Biochemist: The target is a CopG family ribbon-helix-helix protein from Stenotrophomonas: MTLTPKPPLTAVLPKVSLSSTLRQALAARARAAGVSESEAVRQWLTAYLARPQLLRSPVAGPRDDRLSPIQASRDLADRVRREAQRQHVSVAELIRRVVAFQVL

The starting design is a 70-residue minibinder: MSIVEEVARELAKGGYAAYELAIIFRLNYDRMEEAVRRNPGSREVRRLLRRYRRIFRRMRRSFRRAMLVN

This is the structural model for those sequences.
Amino acid sequence: MTLTPKPPLTAVLPKVSLSSTLRQALAARARAAGVSESEAVRQWLTAYLARPQLLRSPVAGPRDDRLSPIQASRDLADRVRREAQRQHVSVAELIRRVVAFQVL
Amino acid sequence: MSIVEEVARELAKGGYAAYELAIIFRLNYDRMEEAVRRNPGSREVRRLLRRYRRIFRRMRRSFRRAMLVN
């Protein structure tokens, strides 16, 4: 482990509603990686934002479940917000799309 | 094998019913892989896992392709 300090998680990303099936897939992936669901999402967003690709389709399915609140560094939250604006989607939809892309 | 081809075709169109099925296949694949890791089992079990992995990879590729680019 490097000695580089981790930035504090002082921001909270917007609430994200999604299907229970997608939520179960996220939980399974986080468990397999040995991290919390929030940490899995942070890692995926960080990787995605390094080379963002336009994700075209709204995430399908019912919005009958919700992610646990995702704490993030201010820098990550700002980058997510800017990318969502650039793509003309809500932050919640960007997160849904990144999660849907990664869990398959 | 025909249902797999139908799901892959629907994923290429961006269909969310097919997306739900693909996620279920992924979850089942993860469970099978974990079970084999804990107890490797017979050659037949490993062959089944490899076949399932190929199916899942094709579905994932189709879904990801459908999500990218417009």
């Amino acid at each position: 482990m490097t000695l580089t300090p981790k930035p504090p998680l002082t921001a909270v990303l917007p609430k994200v509603s999604l299907s229970s099936t997608l939520r179960q897939a996220l939980a399974a992936r986080a468990r397999a990686a040995g991290v919390s669901e929030s940490e899995a999402v942070r890692q995926w967003l960080t990787a995605y934002l390094a080379r963002p690709q336009l994700l075209r389709s709204p995430v399908a399915g019912p919005r009958d479940d919700r992610l646990s609140p995702i704490q993030a560094s201010r820098d990550l939250a700002d980058r997510v917000r800017r990318e969502a604006q650039r793509q003309h989607v809500s932050v919640a939809e960007l997160i849904r799309r990144v999660v849907a892309f990664q869990v398959l | 094998m025909s249902i797999v081809e139908e799901v892959a075709r629907e994923l290429a169109k961006g269909g969310y019913a097919a997306y739900e099925l693909a996620i279920i296949f992924r979850l089942n694949y993860d469970r099978m892989e974990e079970a084999v890791r804990r107890n490797p089992g017979s050659r037949e079990v490993r062959r089944l896992l490899r076949r399932y992995r190929r199916i899942f990879r094709r579905m994932r590729r189709s879904f990801r392709r459908a999500m990218l680019v417009n």

How does it sit?

Structural biologist: Its second helix lies against target T21, A25 and R29, with Y16 reaching target A60. Its third helix and tail meet target A100, F101 and the loop around R56. Both helices touch target L104. Every structure and binding outcome here is a computed prediction, with no assay behind it.

Biochemist: What about L68E, V69I and N70H in the binder's tail?

Structural biologist: L68 rests against target Q53 and F101, while V69 and N70 only graze the target loop. The mutant scores below the parent and cannot be placed reliably. Putting a charge beside F101 may be costly, but the replacements aren't separated.

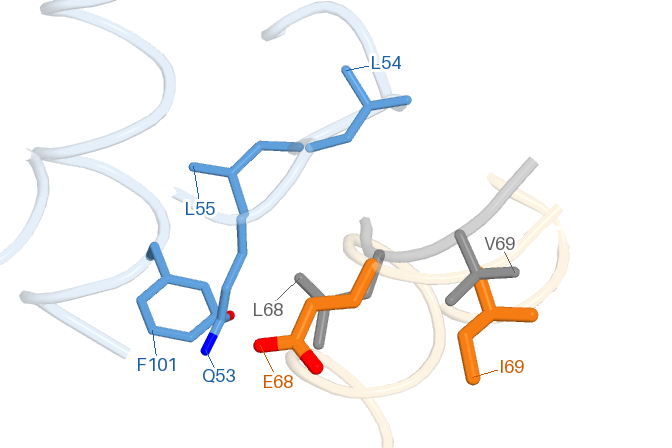
L68E and V69I near target Q53, L54 and F101, with old side chains gray, new ones orange and target residues blue. Here and below, any dashes link polar atoms that lie close in one sampled model; a bond that most other predictions lack is treated as absent in the text.

Biochemist: And I23L, L27I and N28A in the second helix?

Structural biologist: I23 touches target T21, A25 and L104, L27 brushes Q24 and A28, and N28 makes no consistent contact. Predicted affinity is higher, so this becomes the parent. L23 adds target L22, I27 settles against target Q24 and A25, and binder R64 gains a hydrogen bond to target Q102. A closer fit between helices is plausible, though no single replacement can take the credit.

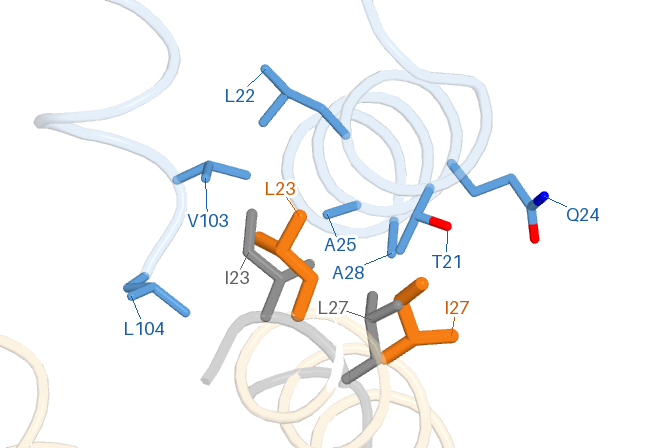
I23L and L27I beside target T21, L22, Q24 and A25.

Biochemist: What does Y19M do?

Structural biologist: Y19, in the second helix, lies against target V59, A100 and L104. The change is disfavored by the calculation. Methionine only skims V59 and L104, and neighboring contacts loosen. The broad ring probably bridges these residues better than a thin, flexible chain.

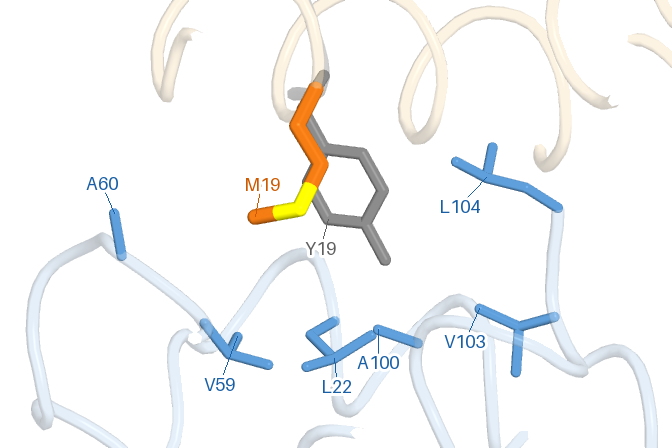
Y19M near target V59, A100 and L104.

Biochemist: How about R64I in the third helix?

Structural biologist: R64 leans on target F101 and hydrogen-bonds to the backbone of F101 and Q102, as well as to Q102's side chain. Predicted affinity is far lower. Isoleucine still touches F101 but has no side-chain donors, so the lost hydrogen bonds are the likely cost.

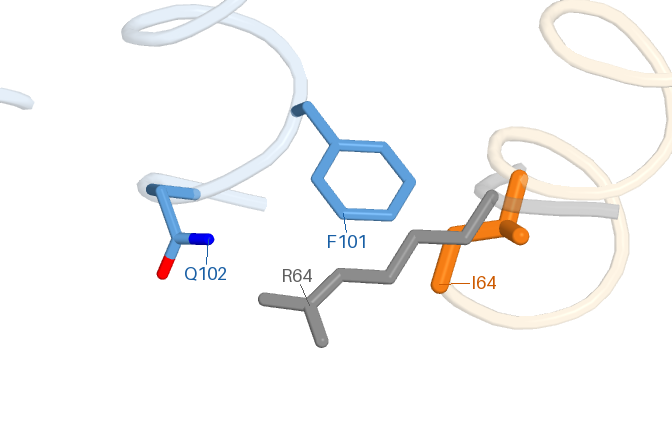
R64I beside target F101 and Q102.

Biochemist: And M67F, at the end of that helix?

Structural biologist: M67 nestles among target L55, R97 and F101, its backbone bonded to target R56. This mutant scores far below the parent. The backbone bond survives, but the ring meets target S57 instead. The pocket seems to need methionine's flexibility.

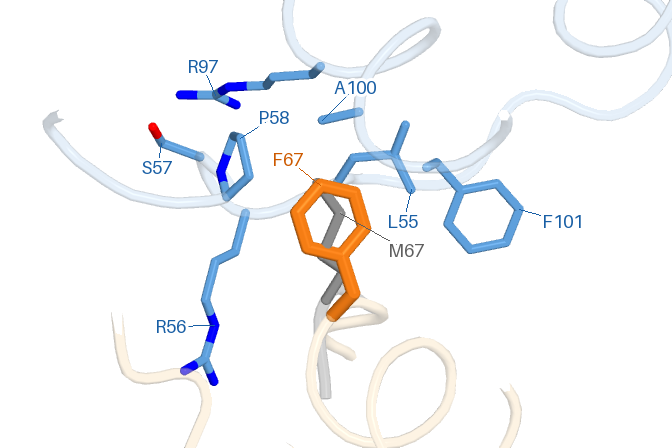
M67F among target L55, R56, S57, R97 and F101.

Biochemist: Suppose R26L, D30W and R60Q come together?

Structural biologist: Binder R26 and R60 both touch target L104 and sit near the like charge of target R29, while D30 grazes target A28 and R29. Predicted affinity is lower. L26 reaches target V103, W30 covers R29 and A32, and Q60 bonds to L104's backbone, but binder R64 loses its bond to Q102, and Y16 and L23 lose contacts. Those losses may outweigh any relief from repulsion.

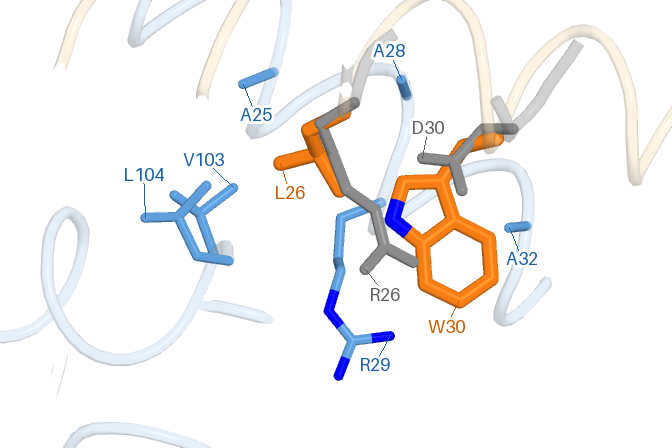
R26L and D30W near target R29, A32, V103 and L104.

Biochemist: What happens with E34V?

Structural biologist: E34, farther along the second helix, hardly reaches target R31. The replacement is favored by the calculation and is carried forward. Valine sits against target R31 and A32, binder D30 closes onto R29 and A32, and binder R37 bonds to A32's backbone. A compact nonpolar group apparently lets this end draw closer.

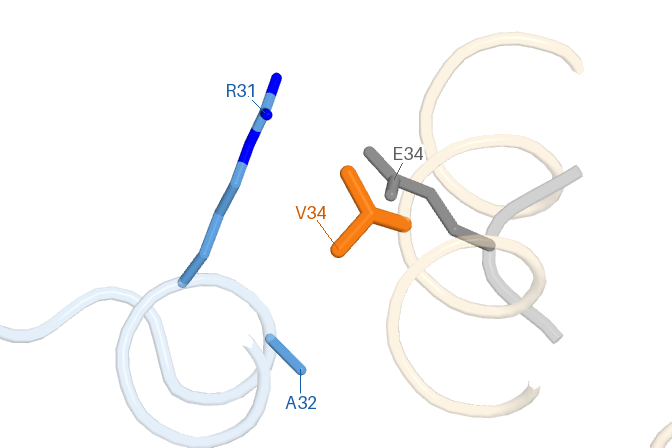
E34V beside target R31 and A32.

Biochemist: What of R26D, R37Q and M67F?

Structural biologist: In this parent, R26 and R37 bond to the backbones of target L104 and A32 respectively, and M67 touches target P58, R97, A100 and F101. The combination is strongly disfavored by the calculation, with no dependable placement. M67F was costly alone and may suffice to explain it.

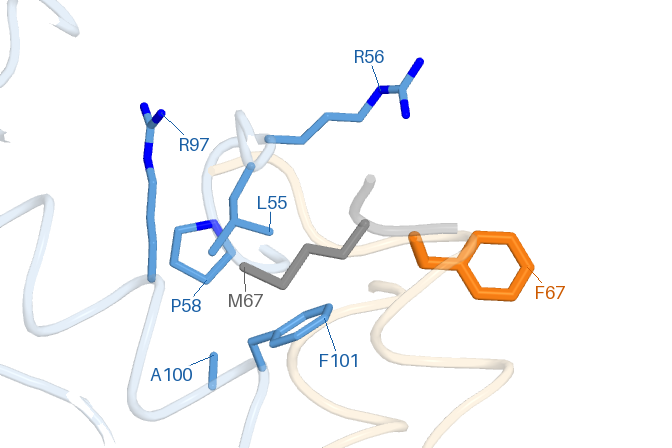
M67F near target P58, R97, A100 and F101, with the mutant laid onto the parent's pose.

Biochemist: And Y19S with R37H and R60Y?

Structural biologist: Y19 covers target V59 and A100, R37 holds target A32's backbone, and R60 touches target L104. Predicted affinity is much lower, and the binder's position is uncertain. Losing the ring at 19 again may matter, though the other replacements could contribute.

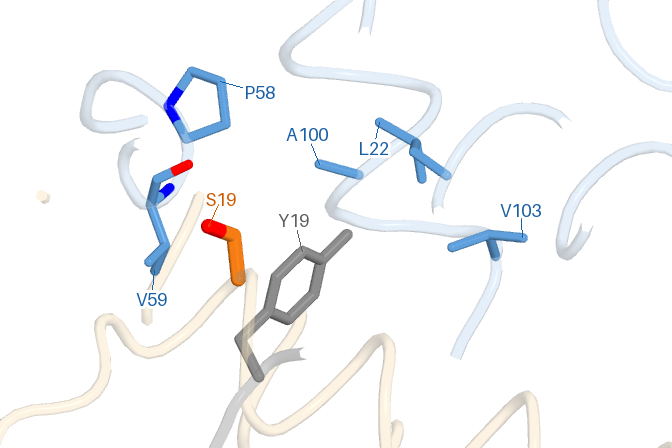
Y19S near target V59 and A100, with the mutant laid onto the parent's pose.

Biochemist: What about M67G?

Structural biologist: That removes the side chain lying between target P58, R97, A100 and F101. It scores far below the parent. The binder moves, glycine merely brushes target S57, and the backbone bond to R56 disappears. Methionine probably anchors this end, and glycine may also weaken the helix.

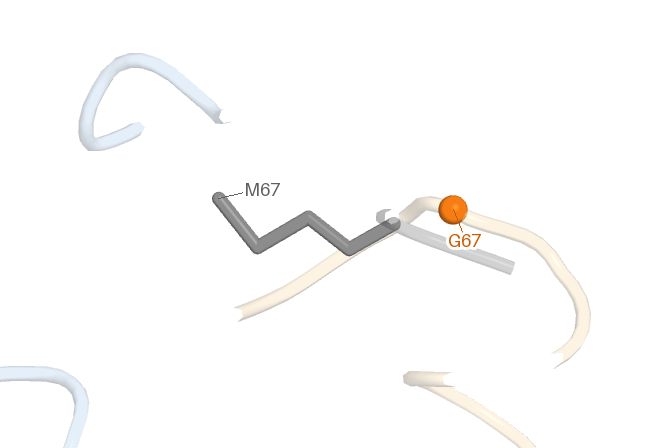
M67G, with the parent laid onto the mutant's pose and no target residue close enough to draw.

Biochemist: How does L23F fare?

Structural biologist: L23 fits against target T21, L22 and A25. Here predicted affinity is much lower. The ring leaves A25 and reaches target A100 and V103, while binder V34 loses target A32 and R64 loses its Q102 bond. The extra bulk seems to unsettle distant contacts.

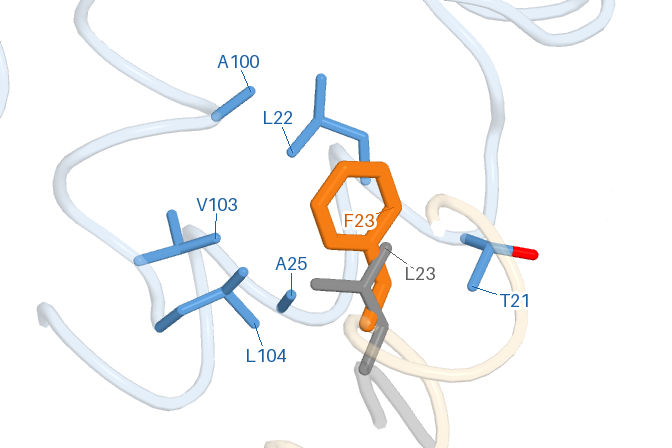
L23F among target T21, L22, A25, A100 and V103.

Biochemist: And F63M, M67E and V69L together?

Structural biologist: F63 lies on target A100 and L104, M67 fills its pocket, and V69 runs along target L54 to R56, pairing backbones with L54. The mutant is heavily disfavored by the calculation. The binder repositions, M63 and L69 have no lasting contacts, and E67 just grazes target S57. A charge in that largely nonpolar pocket is a likely contributor, but it isn't isolated.

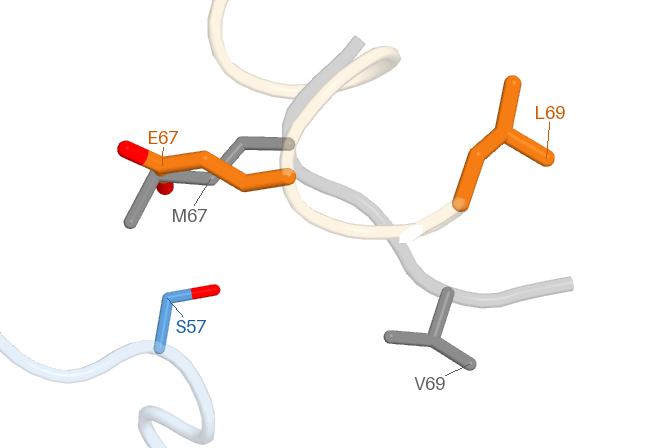
M67E and V69L with target S57, the parent laid onto the mutant's pose.

Biochemist: What does D30I change?

Structural biologist: D30 touches target A28, R29 and A32. Predicted affinity is about the same, and the parent stays. Isoleucine keeps A28 and R29, while binder L23 and R26 lose some contact. Despite target R29 nearby, the negative charge appears dispensable.

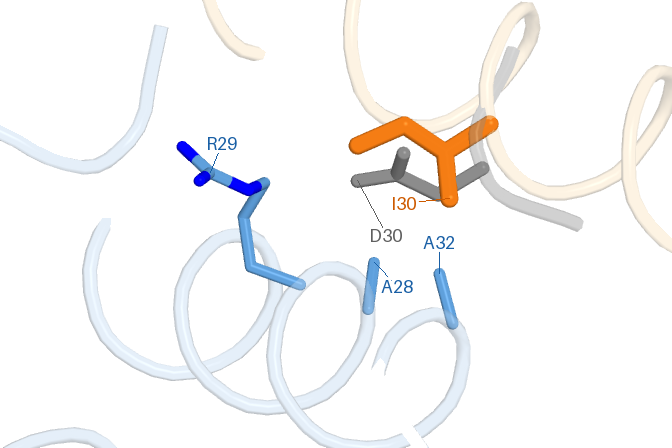
D30I beside target A28, R29 and A32.

Biochemist: What about L23H, I27E and M59H?

Structural biologist: L23 and I27 cover the target helix from T21 to A28, and binder M59 skims target L104. This one scores well below the parent, by a large margin, and finds no convincing orientation. Polar groups probably suit that mostly nonpolar patch poorly, though the blame can't be divided.

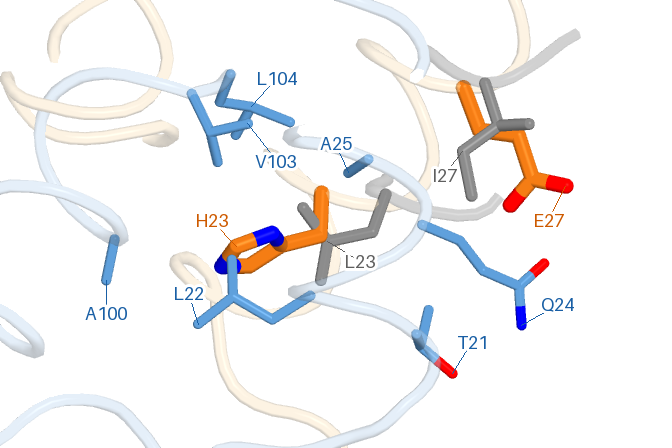
L23H and I27E near target T21, L22, Q24 and A25, with the mutant laid onto the parent's pose.

Biochemist: And R26F, F63W and R64Y?

Structural biologist: R26 bonds to target L104's backbone, F63 touches target A100 and L104, and R64 bonds to target F101 and Q102. Predicted affinity is far lower. The rings keep nonpolar contacts and W63 bonds to A100's backbone, but both arginines' hydrogen bonds vanish. That may be the cost, as with R64I.

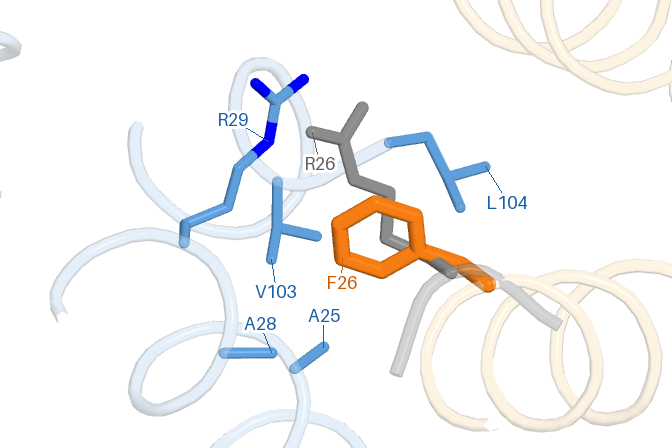
R26F near target R29 and L104.

Biochemist: How about R64D?

Structural biologist: R64 again starts out bonded to target F101 and Q102. The mutant scores below the parent. Aspartate touches F101 but makes neither bond. Binder R60 picks up the bond to F101's backbone, which might explain why the penalty is smaller than with isoleucine.

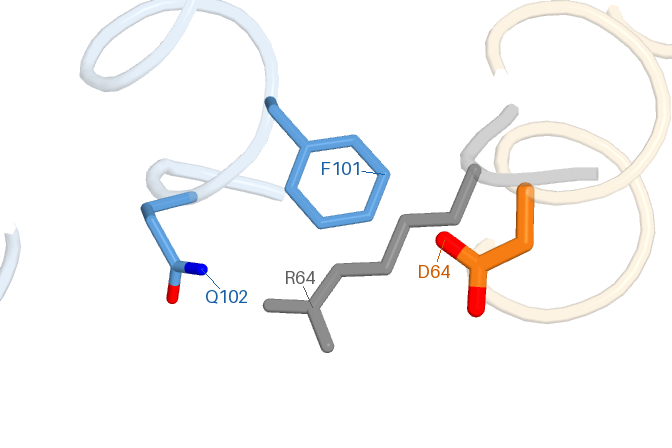
R64D beside target F101 and Q102.

Biochemist: And F56M in the third helix?

Structural biologist: In this parent, F56 has no persistent contact with the target. The replacement is favored by the calculation and is kept. Methionine only brushes target L104, so the contacts don't explain the gain.

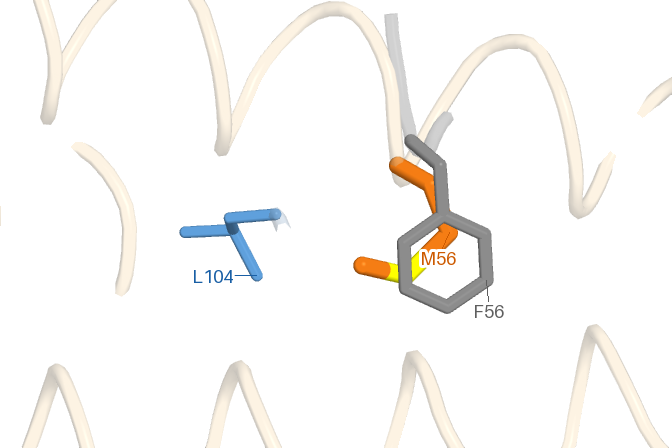
F56M near target L104.

Biochemist: Which design is best overall?

Structural biologist: That mutant, which carries I23L, L27I, N28A, E34V and F56M. It scores far above the start, and its interface is predicted with confidence.

Its sequence is: MSIVEEVARELAKGGYAAYELALIFRIAYDRMEVAVRRNPGSREVRRLLRRYRRIMRRMRRSFRRAMLVN

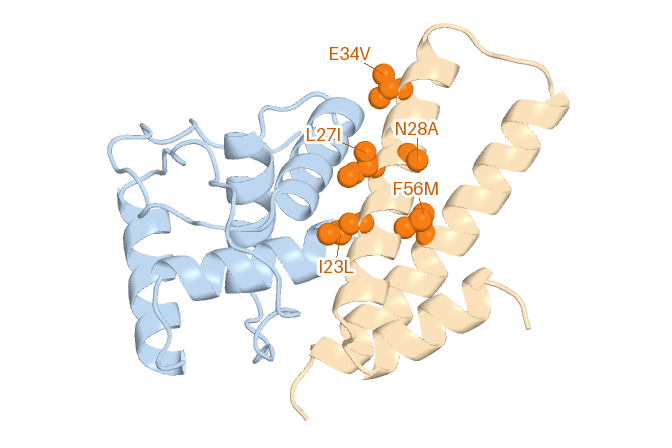
The final complex, with the target pale blue, the binder pale orange and side chains that differ from the start as orange spheres.

Biochemist: So what does this target want from a binder?

Structural biologist: The predictions favor moderately sized aliphatic residues along the target helix from T21 to A32: leucine at binder 23, isoleucine at 27 and valine at 34, with either aspartate or isoleucine at 30. They favor tyrosine at 19 against target V59 and A100. Binder F63 lies on target A100 and L104, though it is never changed alone, and methionine is preferred at 56 for unclear reasons.

At the other end, they favor flexible methionine at 67 in the pocket by target R97 and F101, and arginine at 64 to hydrogen-bond with F101 and Q102, while the binder's backbone pairs with target L54 and R56. They disfavor a bulky ring at 23 or 67, emptying the pocket at 67, and giving up the ring at 19 or the donors at 64. Charged or polar replacements on the nonpolar patches also fare poorly, though that evidence comes only from combined mutants.